Q: How does a binder grip a site where exposed hydrophobic side chains sit among arginines and aspartates? The target is programmed cell death protein 6 from Eucestoda, and the binder is a nanobody, numbered sequentially rather than by an antibody scheme.

Target: MAGSTDHLWQIFRRIDKDGNGRLSDTEIQQALSNGTWAPFSILTVKEMIDLFSKSRSDYLNFQEFTSLWNFVQNWQNFFSACDTDNSGYIDFNELKKALTSSGYRLSDSILHFMMFKFDRQKNNVIYFDDFIRLCVMLQKLTREFRTLDTDLDGWITVGYEAFLYHMFLCFS

Starting nanobody: QLQLVESGGGLVQAGGSLRLSCTASGSVAVQGWFRQGPGKEREFVAYIEVLSGDTYYADSVKGRFTISRDNAKNTLYLQMNSLKSEDTAVYYCAALISVNSRPKVWGKGTRVTVSS

Co-folded model of the target and the binder:
């Protein structure tokens, strides 16, 4: 209710210093910062902008910012439910629980690979920033898979150049 | 044993509107609509990813049909506007329990007939 949309509008206006109705990557990074968690890396913020920008610009309008904020909040809720000691990071079993609770049913093999790729500090845990980066990537890949899986049977047939095209949409 | 219950089908004149509903008995990750017209194979209509809110439409219905979901009621809706005779079909609700494509669960279907 008022705590969601009105609160987000107040944040948006406060940070939109130019008053142009759009937030840049650094402004979004600032908006996501608070006293309870480490700031997101600019690379993670850029990946989120890419996920939510409908114009494929480097900026978000208020509606897109709201979608990004709700995305982060929703994943924070899943992360916090698994991080029962409030350590600010999750291990393999907690990652599996978070993704399963959100609706993924992935094998241990791919989950270990995700841990390997997103454990930036190489200490067998994933901090919230890297978890968000993982979730952004997973949503981008799922979106492209769904575009190709039009009969919703979980299988796609794609030629090499079409595969490259869809992958470059996720990573470029 | 997830169950999907459709409602809202009926007879409607061309150019008219109809709203279909589908209530799921448990958690779903993807929910959508397929249809099967007379003498035709079942075809995709629209679906929504529950987690992301992303929607997908077949080209034949884009701009005329709107899919939406009430997450609190666990109910999927299909608002069908500007109906055409070729929209005549049995409309089936379908769902996936997980995002990564498990076998679809199907409803029993609801009949939509568009008269000219």
């Amino acid at each position: 209710m008022a705590g969601s949309t009105d609160h987000l509008w107040q944040i948006f206006r406060r940070i939109d210093k130019d008053g142009n109705g759009r937030l840049s990557d650094t402004e979004i990074q600032q908006a996501l910062s608070n006293g309870t968690w480490a700031p997101f890396s600019i690379l993670t913020v850029k990946e989120m902008i890419d996920l939510f920008s409908k114009s494929r610009s480097d900026y978000l309008n208020f509606q897109e910012f709201t979608s990004l904020w709700n995305f982060v909040q929703n994943w924070q809720n899943f992360f916090s439910a698994c991080d029962t000691d409030n350590s600010g990071y999750i291990d393999f079993n907690e990652l599996k629980k978070a993704l399963t609770s959100s609706g993924y049913r992935l094998s241990d093999s791919i989950l270990h690979f995700m841990m390997f790729k997103f454990d930036r500090q190489k200490n067998n845990v994933i901090y919230f920033d890297d978890f968000i980066r993982l979730c952004v990537m997973l949503q981008k890949l799922t979106r492209e898979f769904r575009t190709l899986d039009t009969d919703l049977d979980g299988w796609i047939t794609v030629g090499y150049e079409a595969f490259l095209y869809h992958m470059f949409l996720c990573f470029s | 044993q997830l169950q999907l219950v459709e409602s809202g089908g009926g007879l409607v004149q061309a150019g008219g509107s109809l709203r279909l509903s589908c209530t799921a008995s448990g958690s779903v990750a993807v929910q959508g609509w397929f249809r099967q017209g007379p003498g035709k194979e079942r075809e995709f209509v629209a679906y929504i990813e529950v987690l992301s809110g992303d929607t997908y439409y077949a080209d034949s219905v884009k701009g005329r049909f709107t899919i939406s979901r009430d997450n609190a009621k666990n109910t999927l809706y299909l608002q069908m506007n500007s109906l055409k005779s070729e929209d005549t079909a049995v409309y089936y609700c379908a769902a996936l329990i997980s995002v990564n494509s498990r076998p679809k669960v199907w409803g029993k279907g609801t009949r939509v007939t568009v008269s000219s």

A: It has to cover the nonpolar patches while accommodating the charges beside them. All structures and outcomes here are computed predictions, untested by experiment.

Q: How would Y47W change the binder's engagement with the target?

A: It strengthens predicted engagement and becomes the reference, the best design so far, on which the next variant is built. Tyr47 lies against target Arg146 and Leu152, hydrogen-bonding to the Arg146 backbone. Tryptophan gives up Arg146 but covers target Asp149, Thr150 and Leu152, so broader packing may repay the lost bond.

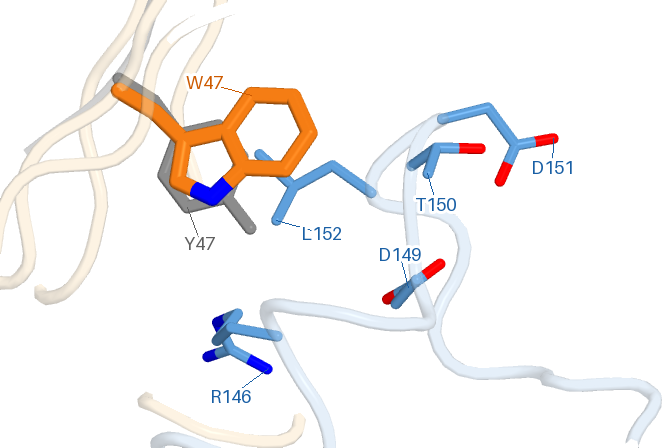
Y47W near target Arg146, Asp149, Thr150 and Leu152, with the old side chain gray, the new one orange and target residues blue. In every panel, a dashed line is a polar contact in that particular model; the discussion ignores those that don't recur across predictions.

Q: Is the interaction likely to be reinforced by R102E?

A: No, it is likely to be badly undermined, so Arg102 stays. The arginine rests on target Asp153 and Gly154, whereas the variant cannot be placed reliably. That leaves no new contacts to explain the loss.

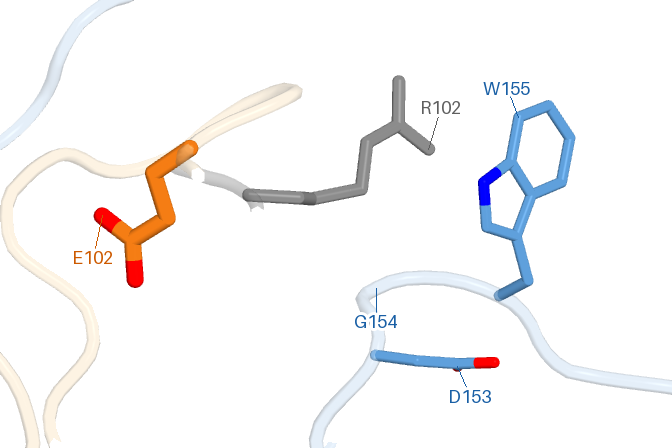
R102E laid onto the earlier design's pose, near target Asp153, Gly154 and Trp155.

Q: In what direction, if any, would W47F+L96K move binding?

A: Upward, by prediction, and both are kept. Phe47 retains target Thr150 and Leu152 and trades Asp149 for Arg146. Lys96 touches target Leu152 as leucine does and adds a hydrogen bond to its backbone, despite approaching the positive Arg146. Binder Lys104 loses its own bond to Leu152, and Glu49 its packing against Arg146. Neither substitution can take sole credit.

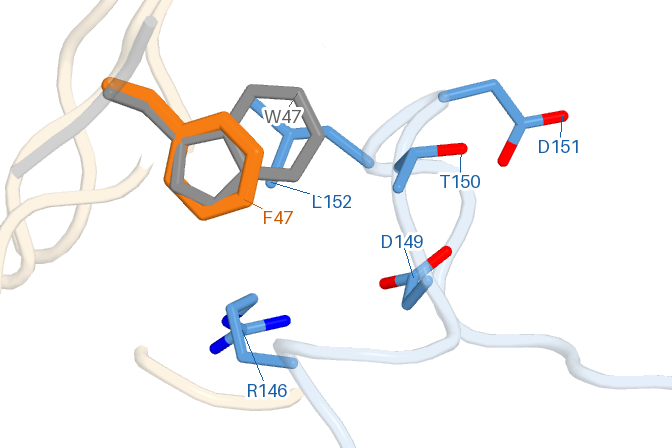
W47F near target Arg146, Asp149, Thr150 and Leu152.

Q: Does the A29L variant show enhanced affinity over the reference?

A: No, predicted affinity is greatly diminished, and Ala29 stays. Alanine only grazes target Gly103, and the variant has no dependable binding pose. There may be too little room for leucine.

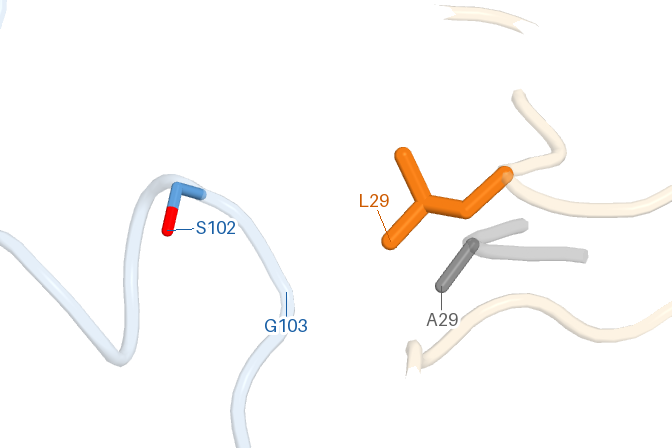
A29L near target Ser102 and Gly103.

Q: Is binding worse or better with F47I+Y56E?

A: Far worse in the model, so neither is kept. Phe47 contacts target Arg146, Thr150 and Leu152, while Tyr56 contacts Arg146 and Thr147. Without both rings, no convincing complex emerges. Lost aromatic packing is a plausible cause, but either substitution could be responsible.

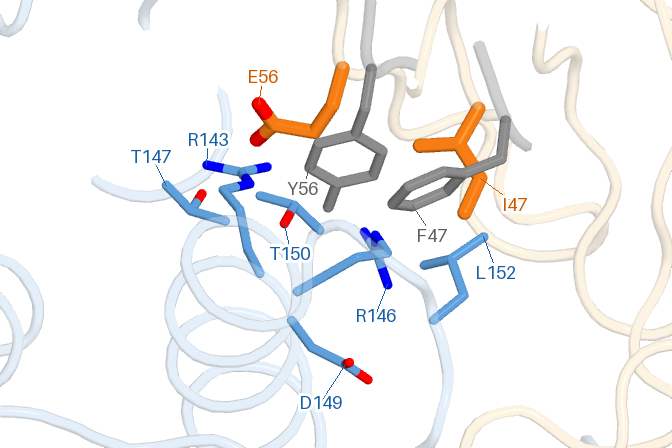
F47I+Y56E near target Arg146, Thr147, Thr150 and Leu152.

Q: How would binding shift if the binder took on Y56R+S98D?

A: It would likely weaken, so the reference stands. Arg56 keeps tyrosine's contact with target Thr147 but loses Arg146, perhaps through charge repulsion. Asp98, like serine, lies against target Arg105 without a salt bridge. Elsewhere, binder Glu49 regains packing on Arg146, but Leu51 leaves target Ser102 and Lys96 loses its backbone bond.

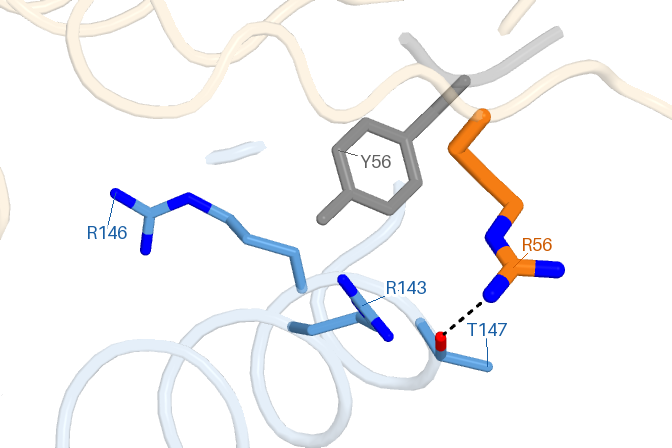
Y56R near target Arg143, Arg146 and Thr147.

Q: How would K96S change engagement?

A: It sharply weakens modelled engagement, and Lys96 stays. Serine makes no lasting contact, giving up both the packing and the hydrogen bond at target Leu152. Other contacts rearrange, with binder Val30 leaving Leu152 and Phe34 leaving target Asp151. Since leucine and lysine both reach Leu152, length probably matters here.

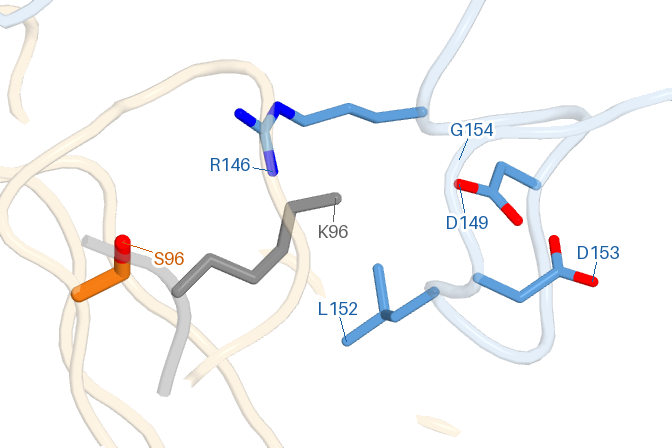
K96S near target Arg146 and Leu152.

Q: Is S98Q likely to reinforce the interaction?

A: No, it likely undermines it, and Ser98 remains. Both side chains sit against target Arg105, so the contacts do not explain the difference.

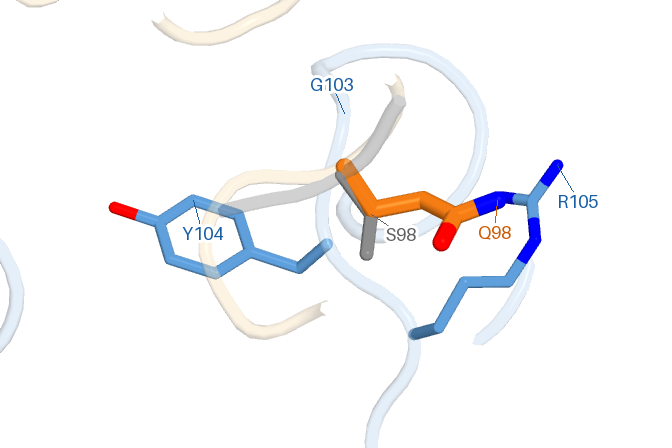
S98Q near target Gly103, Tyr104 and Arg105.

Q: Which way, if any, would R102E move binding in the current reference?

A: Upward, the prediction says, and Glu102 is adopted. Here Arg102 leans on target Trp155, while glutamate finds no stable partner and binder Lys96 loses its backbone bond. None of that explains the gain. The same substitution fares very poorly before W47F+L96K, so its effect appears to depend on the surrounding sequence.

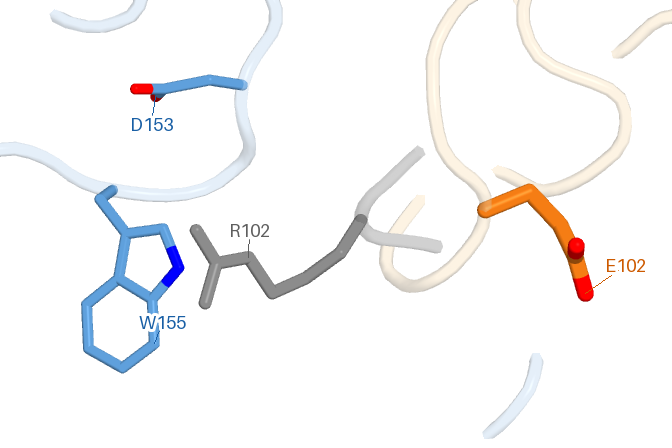
R102E near target Asp153 and Trp155.

Q: Does the D54G variant show enhanced affinity?

A: No, computed affinity is diminished, so Asp54 is retained. Glycine removes its salt bridge to target Arg143. Binder Tyr56 picks up contact with that arginine, but apparently cannot replace the charge pairing.

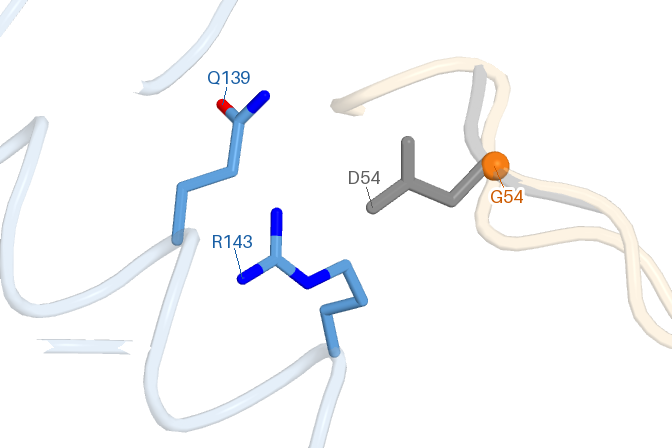
D54G near target Gln139 and Arg143.

Q: Is binding worse or better with P103D?

A: Better, as modelled, and Asp103 joins the reference. Neither proline nor aspartate holds a target contact. However, binder Glu102 now hydrogen-bonds to target Trp155, Asn100 meets target Leu106, and Lys96 recovers its bond to target Leu152. Replacing the rigid proline may let the binder's loop settle more favorably.

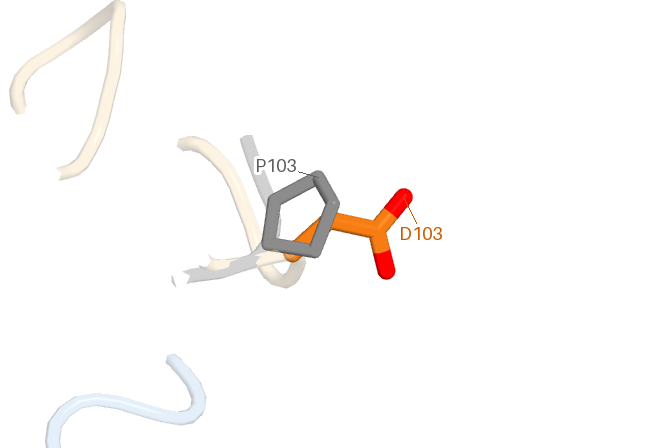
P103D, with no target residue close enough to be drawn.

Q: How would binding shift with S52I?

A: It is expected to weaken, so Ser52 stays. Serine touches target Gln139, and isoleucine adds the target's Leu51, Phe52 and Phe71. Meanwhile, the binder's own Leu51 loses target Ser102 and Tyr104. The bulkier side chain may win its contacts at its neighbor's expense.

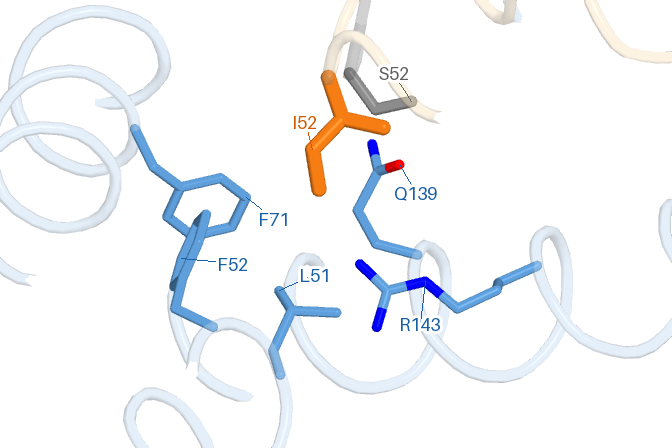
S52I near target Leu51, Phe52, Phe71 and Gln139.

Q: What would V99D+K104I do to engagement?

A: It greatly weakens predicted engagement, and both are dropped. Asp99 preserves valine's backbone hydrogen bonds to target Gly103 and Arg146 and adds a salt bridge to Arg146, but loses packing on Gly103. Ile104 still touches target Leu152 but lacks lysine's bonds to the Asp151 and Leu152 backbone. Binder Leu51 also leaves target Ser102. The cost could come from burying an aspartate, losing those bonds, or both.

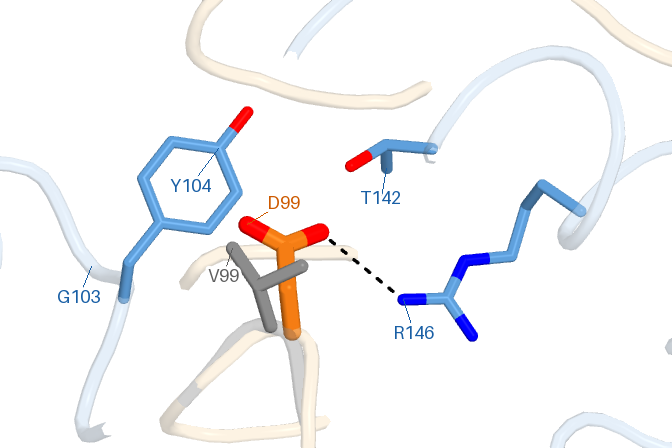
V99D near target Gly103, Tyr104 and Arg146.

Q: Is the interaction likely to be reinforced by V30G+E49D?

A: Yes, likely reinforced, and both carry forward. Gly30 gives up valine's contact with target Leu152, while Asp49 keeps glutamate's salt bridge to target Arg146. Binder Phe44 gains packing on Leu152 as Lys104 loses it, and contacts with target Thr147 and Leu106 lapse. Smaller side chains may ease the fit, though the contacts give no clear explanation or individual credit.

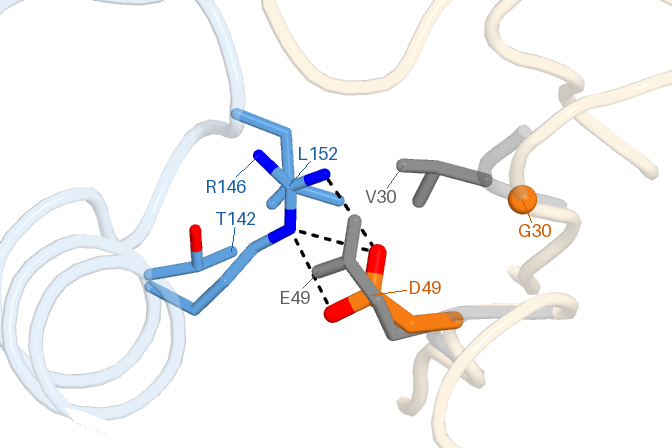
V30G+E49D near target Thr142, Arg146 and Leu152.

Q: In what direction, if any, would L51K move binding?

A: Steeply downward, by prediction, so leucine stays. Binder Leu51 nestles against target Trp75, Ser102 and Tyr104, while the lysine variant yields no trustworthy pose. A charged group probably suits this largely aromatic patch poorly.

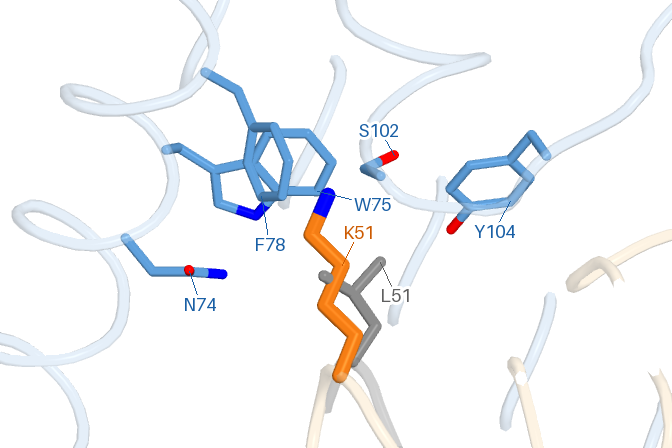
L51K laid onto the earlier design's pose, near target Trp75, Phe78, Ser102 and Tyr104.

Q: Which design is best overall?

A: The one carrying V30G+Y47F+E49D+L96K+R102E+P103D. It is predicted to bind far better than the starting nanobody, with a confidently modelled interface.

Final nanobody: QLQLVESGGGLVQAGGSLRLSCTASGSVAGQGWFRQGPGKEREFVAFIDVLSGDTYYADSVKGRFTISRDNAKNTLYLQMNSLKSEDTAVYYCAAKISVNSEDKVWGKGTRVTVSS

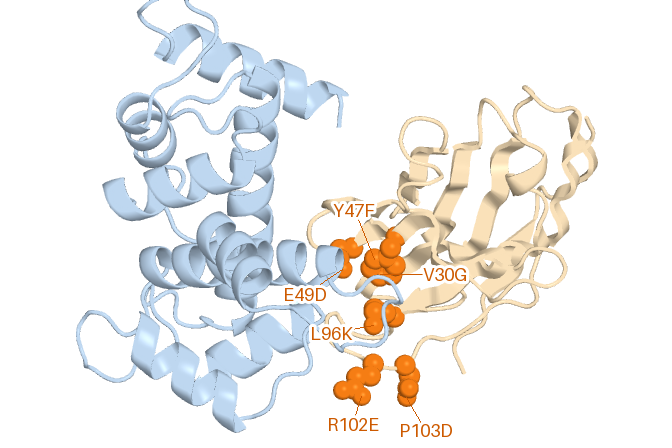
The final complex, with the target pale blue, the binder pale orange and side chains that differ from the start as orange spheres.

Q: What does this target want from a binder?

A: The predictions favor aromatic rings around target Leu152, supplied by binder Phe34, Phe44 and Phe47, with long hydrogen-bond donors, Lys96 and Lys104, reaching that loop's backbone. They favor acids at binder positions 49 and 54 to pair with target Arg146 and Arg143, and Tyr56 lying against both arginines. Nonpolar Leu51 and Val99 cover the patch around target Tyr104, and Glu102 bonds to target Trp155 once binder Asp103 is present.

They disfavor extra bulk at binder positions 29, 52 and 98, a positive charge at 51, and cutting back the side chains at 54 or 96. Added contacts, even a salt bridge, need not improve predicted binding when existing ones are lost in exchange.